User: Here is an antibody Fv designed against an ACT domain-containing protein from Rhodospirillales, with each chain numbered sequentially. How does it sit?

Target: MSLTPFRSAATEPQSSTACFSVHAVADAGVMPRVMEAFAKRGLVPTTWYSTVRNVQRDDLQIDIQVRDMHHDQREKLAAALRRIVGVEVVLTAEKDAVALSA

Starting design: VH: EVQLVQSGAEVKKPGASVKVSCKASGYTFTDANIYWVRQAPGQGLEWIGEILPRFGATNFNEKFKSRATLTVDTSTSTAYLELSSLRSEDTAVYYCARDYDVPYWGQGTLVTVSS VL: DIQMTQSPSSLSASVGDRVTITCKASQNIRKYLAWFQQKPGKAPKGLIYSASKLESGVPSRFSGSGSGTDFTLTISSLQPEDFATYYCQQQLQQPRTFGQGTKVEIK

Folding the sequences together gives this model.
Amino acid sequence: MSLTPFRSAATEPQSSTACFSVHAVADAGVMPRVMEAFAKRGLVPTTWYSTVRNVQRDDLQIDIQVRDMHHDQREKLAAALRRIVGVEVVLTAEKDAVALSA
Amino acid sequence: EVQLVQSGAEVKKPGASVKVSCKASGYTFTDANIYWVRQAPGQGLEWIGEILPRFGATNFNEKFKSRATLTVDTSTSTAYLELSSLRSEDTAVYYCARDYDVPYWGQGTLVTVSS
Amino acid sequence: DIQMTQSPSSLSASVGDRVTITCKASQNIRKYLAWFQQKPGKAPKGLIYSASKLESGVPSRFSGSGSGTDFTLTISSLQPEDFATYYCQQQLQQPRTFGQGTKVEIK
């Protein structure tokens, strides 16, 4: 049997739902490039919401949710997204079962 | 026009918790993040963390991660900051701000922690 | 964390003077820098975003420049309503750190 020893400490890697808010120029190529960053990592977004918020500024916002991502994976993906042409700001967050207060 | 209206001043004892509200209007609440900043008397601005209202997802400054909770109620377009285990150095004005290209700030909420 | 250092910490100037405030980032933040104005007892107000773009309703005497690590806020002709504390904030990544502030006082 090759089961990894069970961790009882704060090192449990219980993944959380990763969230990204990508703010970019409203250029037709941006969404495909952002989507490719997930696809080439074998990630399927569980939610994808895009909107053009300010037509005068050509502001594209893409809000993305992906299940089962560790903190380090999320930060690395956020950095990759920031390098995409047309992407201006990438905000990242997590959505997990916050320890219940009791 | 965009408005962020915060709850009133609070006085707390060390060890207590405080919950500050921030009611947003004038825009679609789920389209922009809300972040929180504090300013101790005579000091500069310190970023606490932010919440993405569409998902309820959060990101914190490590300094606050163990004591701060950010939540939203999308039905009332209201964001909340809860800070626990208060100390005297937590005395500050707490601001909410709408994120992205046109930052709008709440008026601030003074939280005083004294014995 | 990206550290933001403002210079000077304070300055005194006369109405009509040209005022320059600088902000230095501890690492490359490209153009993702904002400037805020804060008057006593008030919340901060946005002035500049993306290093050089004026927020709506901000007087044209305010301008921002720079990219990478070195940024400047300039007030071309100081007015009585401009004495305040000015902050820069990097917006490239979280945590979104602020400079320590620059207090502008009228002589």

Expert: It lies mainly against the target's strands. Heavy-chain CDR-H2 covers target C19, D63 to Q65 and T92 to K95, while CDR-H3 reaches target R53, R57 and D59. The light-chain loops meet target R82 and the stretch from E88 to T92. All structures and outcomes here are predictions, with no measured affinities behind them. Each mutant is made from the template, the best design so far, and compared with it.

User: What happens with heavy-chain A57W and light-chain R30W?

Expert: The modelled interface deteriorates sharply, leaving no reliable pose. In the template, the alanine nestles against target C19, A93, E94 and K95, and the arginine hydrogen-bonds to the backbone of target R82. Tryptophan may crowd the first site or be a poor substitute at the second.

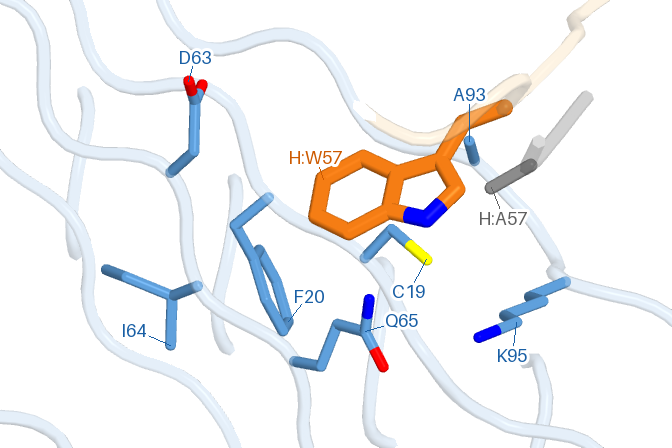
Heavy-chain A57W near target C19, A93 and K95, with the old side chain gray, the new one orange and target residues blue. In every panel, a dashed line is a polar contact in that particular model; the text counts only contacts that most of the models share.

User: And heavy-chain D31S/A57M?

Expert: Again the modelled interface deteriorates badly, and the binder's placement becomes uncertain. The aspartate bonds to target Q61 through its backbone, which serine could also do. That makes the longer methionine the likelier problem, though it is not tested alone.

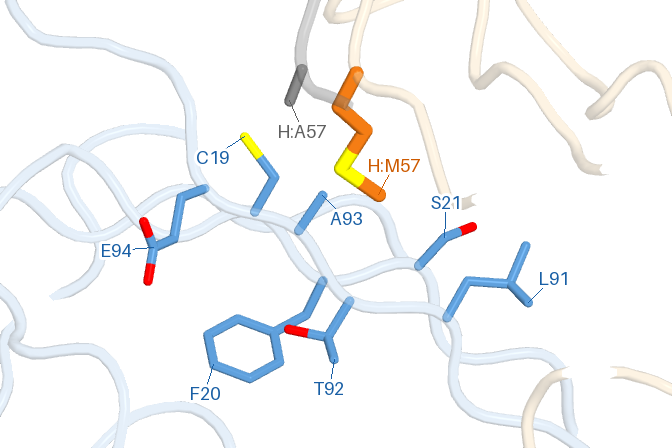
Heavy-chain A57M beside target C19, S21 and A93.

User: What about heavy-chain A57N/N59H?

Expert: The modelled interface deteriorates severely, with no dependable pose. Heavy-chain N59 normally hydrogen-bonds to the backbone of target T92 and rests on A93. A histidine ring may miss that geometry, while the new asparagine adds polar bulk nearby.

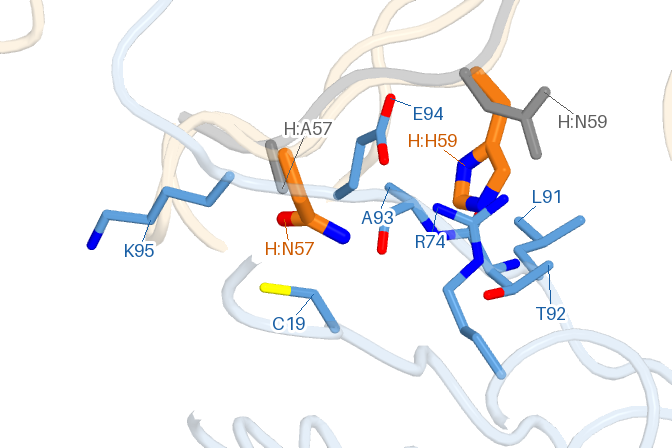
Heavy-chain A57N/N59H laid onto the template's pose, near target C19, T92 and A93.

User: How does heavy-chain A57I/D101N fare?

Expert: It brings a large deterioration in the modelled interface, and no trustworthy pose. Asparagine cannot make the aspartate's salt bridges to target R53 and R57, although it removes a like charge near target D59. The branched isoleucine may also be too big for the alanine's site.

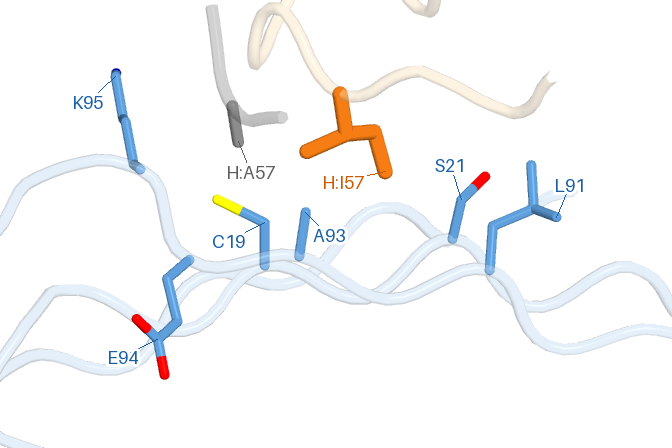
Heavy-chain A57I among target C19, A93, E94 and K95.

User: What does heavy-chain L52R/F55L do?

Expert: The modelled interface deteriorates steeply, and no clear binding mode remains. The template's leucine touches target S21 and A93, and its phenylalanine spreads over target C19, T47, D63, I64 and Q65. Putting a charge at the first site and removing the flat ring from the second could each spoil the packing.

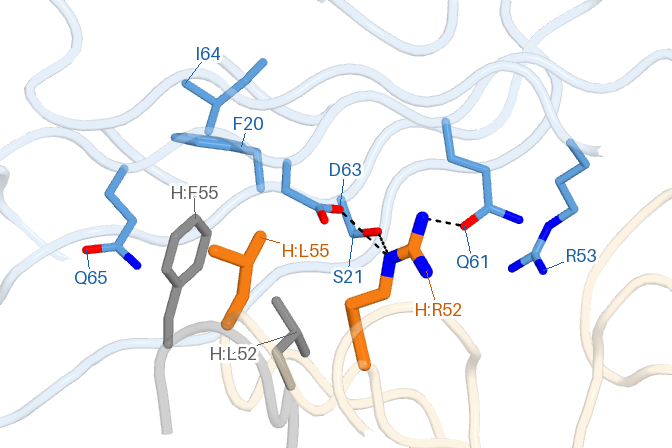
Heavy-chain L52R/F55L with target S21, D63, I64 and Q65.

User: And heavy-chain E50K/V102G?

Expert: The modelled interface deteriorates greatly, with the pose unresolved. The glutamate only grazes target L91, and the valine target R57, so direct contacts explain little. Charge reversal or a looser CDR-H3 might be responsible.

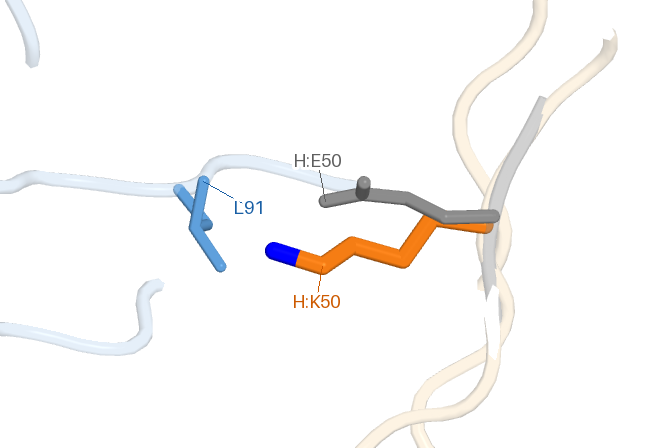
Heavy-chain E50K laid onto the template's pose, near target L91.

User: What comes of heavy-chain R54F/Y100L?

Expert: A major deterioration of the modelled interface, without a credible pose. The arginine lies against target Y49 and forms a salt bridge with D63. The tyrosine contacts target H23 and R53 and hydrogen-bonds to D59. Neither hydrophobic replacement can supply those polar interactions.

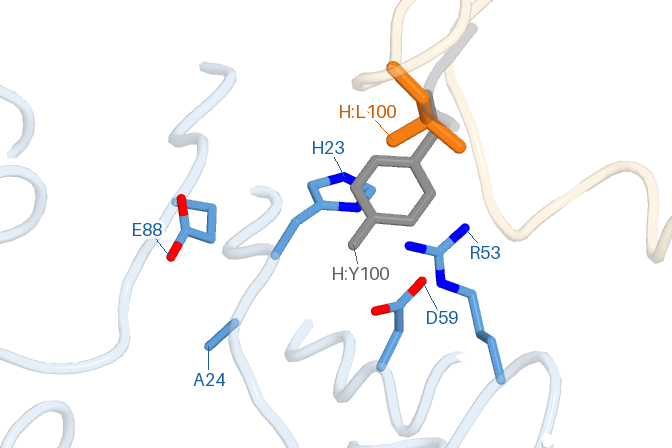
Heavy-chain Y100L near target H23, R53 and D59.

User: How about heavy-chain D31S/L52I?

Expert: The modelled interface improves, and this mutant becomes the template. Isoleucine keeps the leucine's contact with target A93 but trades S21 for C19, plausibly a better hydrophobic partner. Serine gives up the backbone bond to target Q61 and only brushes Q61 and R53.

Heavy-chain N59 and light-chain Q94 each gain a hydrogen bond to target T92. Meanwhile, heavy-chain N59 stops packing on target A93, heavy-chain D101 stops packing on target R57, and light-chain R30 releases the backbone of target R82. Neither mutation can be credited alone.

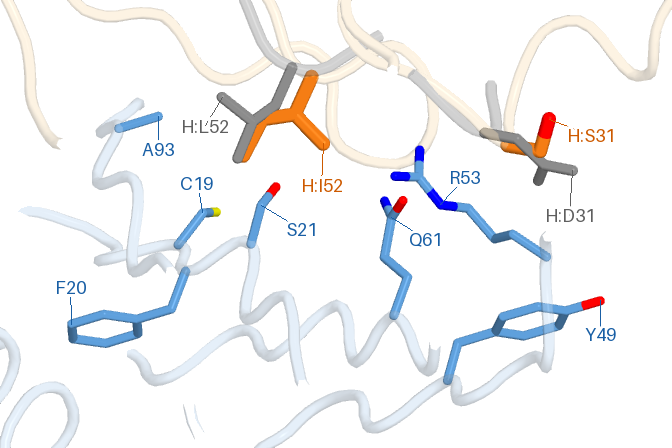
Heavy-chain D31S/L52I with target C19, S21, Q61 and A93.

User: What happens with heavy-chain R54K/D99A?

Expert: Against the new template, the modelled interface deteriorates sharply. Lysine still touches target Y49 but loses the salt bridge to D63, suggesting that positive charge alone cannot replace arginine's reach and shape. Alanine drops the aspartate's faint contacts with target H23, R53 and L91. Heavy-chain F55 also loses a backbone bond to target K95, although the light-chain loops gain contact with target R82.

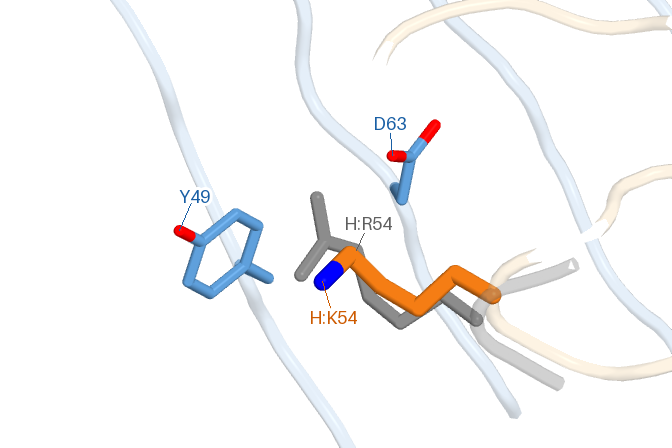
Heavy-chain R54K beside target Y49 and D63.

User: And heavy-chain A57F with light-chain Y32R?

Expert: The modelled interface deteriorates markedly, and the pose shifts. Phenylalanine keeps target C19 and A93 but exchanges E94 and K95 for S21, L91 and T92. Heavy-chain I52 comes off target A93 and heavy-chain F55 off target T47, as though the ring displaces its own loop. The arginine pairs with target D59, abandoning the tyrosine's hydrogen bond to target E88 and packing on E88 and V89.

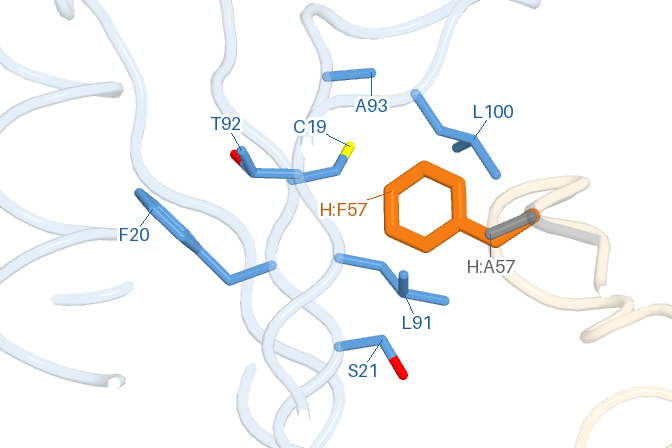
Heavy-chain A57F near target C19, L91 and A93, with the old binder laid onto the new pose.

User: What about light-chain R30Y/L92T?

Expert: Here the modelled interface deteriorates heavily, with a change of pose. The template's arginine hydrogen-bonds to the backbone of target V87 and E88, whereas tyrosine merely skims target R83. Threonine swaps the leucine's glancing contacts along target E88 to L91 for a backbone bond to target R82. That apparently cannot offset the losses, which include the salt bridge from heavy-chain K65 to target E94.

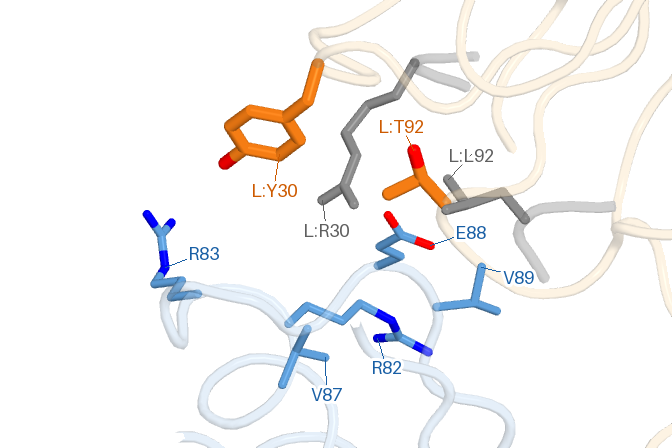
Light-chain R30Y/L92T with target R82, R83, V87 and E88.

User: How does heavy-chain F55T with light-chain Y32T fare?

Expert: The modelled interface deteriorates so far that no pose is convincing. Both mutations replace an aromatic ring with a short polar side chain, probably leaving the target's C19 patch and its E88 and V89 surface poorly covered.

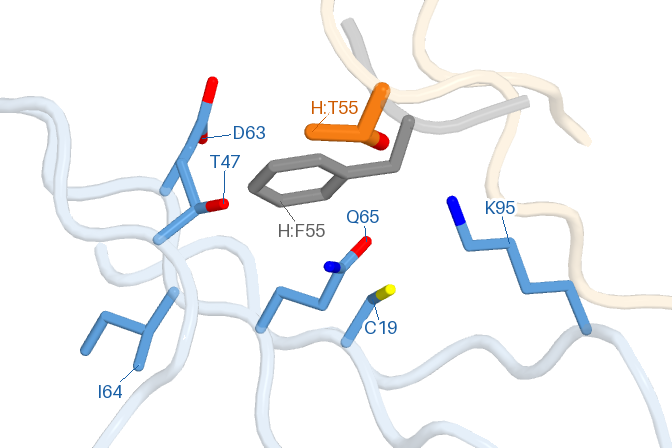
Heavy-chain F55T laid onto the template's pose, near target C19, T47 and Q65.

User: And heavy-chain F55Y/A57Q?

Expert: The deterioration in the modelled interface is large, and the pose is indeterminate. Both original residues touch target C19. Tyrosine keeps the ring but adds a hydroxyl, and glutamine is much longer than alanine, so either could overfill this shared site.

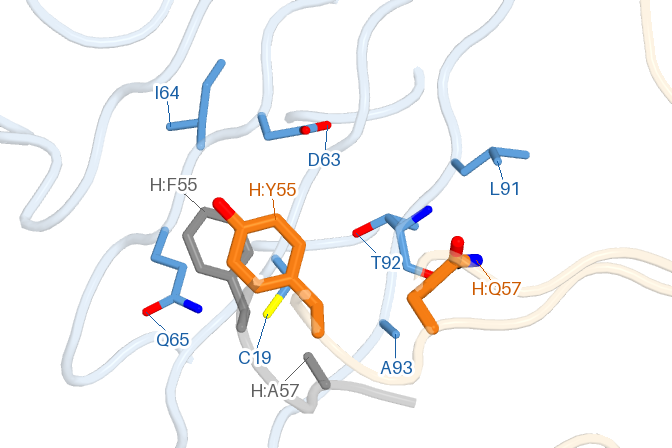
Heavy-chain F55Y/A57Q around target C19, Q65 and A93.

User: What does heavy-chain T58W with light-chain Q94L do?

Expert: It makes the modelled interface deteriorate substantially. The threonine shares a backbone-to-backbone hydrogen bond with target E94, but tryptophan only grazes A93 and E94. Leucine holds no lasting contact, where glutamine lay against target L91 and hydrogen-bonded to T92. Heavy-chain I52 and A57 also leave target A93, suggesting that the grip along this strand loosens.

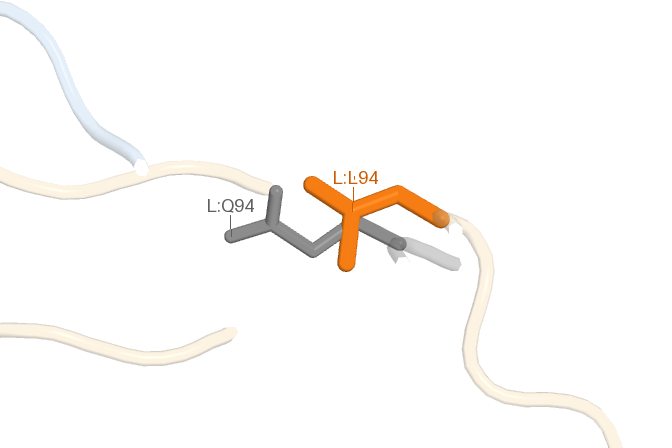
Light-chain Q94L, with the old binder laid onto the new pose and no target residue close enough to draw.

User: How about heavy-chain F55G with light-chain Y32I?

Expert: The modelled interface deteriorates drastically, and no placement is reliable. Glycine removes the whole side chain that covers target C19, T47 and D63 to Q65. Isoleucine stays hydrophobic but cannot offer the tyrosine's hydrogen bond to target E88.

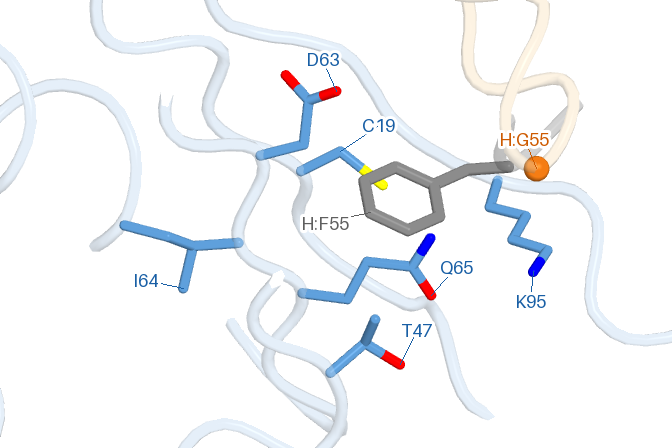
Heavy-chain F55G facing target C19, T47, D63 and Q65.

User: And heavy-chain P103V with light-chain L92W?

Expert: The modelled interface improves, so both mutations join the template. Where leucine only brushed target E88 to L91, tryptophan packs against target R82, and a broad aromatic ring suits arginine's flat, charged end. Neither proline nor valine makes steady contact with the target. The tryptophan is the more visible explanation, but an indirect effect of valine on CDR-H3 remains possible.

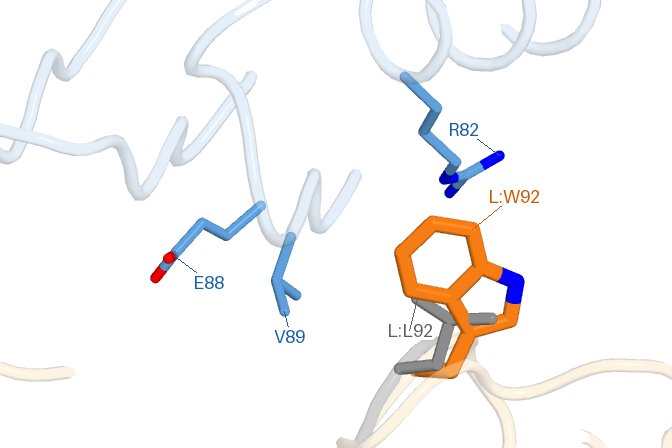
Light-chain L92W with target R82, E88 and V89.

User: What happens with heavy-chain F55W/N59Y?

Expert: The modelled interface deteriorates strongly. Tryptophan covers the same patch as phenylalanine but loses the backbone bond to target K95. Tyrosine still touches target T92, without the asparagine's hydrogen bonds. Heavy-chain N33 also loses a hydrogen bond to target S21, and heavy-chain A57 leaves target E94. The larger rings seem to preserve packing at the expense of polar fit.

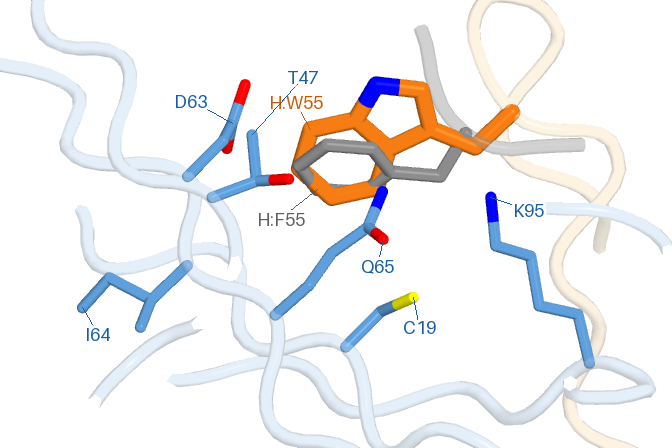
Heavy-chain F55W against target C19, T47, Q65 and K95.

User: Which design comes out best overall?

Expert: The one carrying heavy-chain D31S/L52I/P103V and light-chain L92W. Its modelled interface improves greatly over the start and is predicted with confidence.

Final design: VH: EVQLVQSGAEVKKPGASVKVSCKASGYTFTSANIYWVRQAPGQGLEWIGEIIPRFGATNFNEKFKSRATLTVDTSTSTAYLELSSLRSEDTAVYYCARDYDVVYWGQGTLVTVSS VL: DIQMTQSPSSLSASVGDRVTITCKASQNIRKYLAWFQQKPGKAPKGLIYSASKLESGVPSRFSGSGSGTDFTLTISSLQPEDFATYYCQQQWQQPRTFGQGTKVEIK

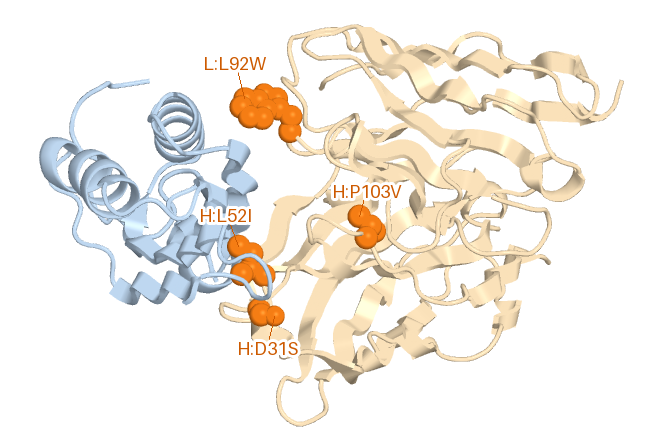
The whole final complex, with the target pale blue, the binder pale orange and the side chains that differ from the start as orange spheres.

User: So what does this target want from a binder?

Expert: The predictions favor a closely fitted heavy-chain CDR-H2: isoleucine at 52 against target C19 and A93, arginine at 54 for target D63, phenylalanine at 55 over the C19 patch, and small alanine at 57. Along the target's T92 to E94 strand, they favor hydrogen bonds from heavy-chain N59, the heavy-chain T58 backbone and light-chain Q94, plus a salt bridge from heavy-chain K65.

Around that core, heavy-chain Y100 and D101 give target R53 a ring and a negative charge. Light-chain Y32 and W92 supply aromatic surfaces for target E88, V89 and R82.

The predictions argue against enlarging heavy-chain A57, replacing heavy-chain F55 or Y100 or light-chain Y32, and giving up the polar contacts to target D63 and T92. Since the mutations all come in pairs, these preferences for individual positions remain inferences.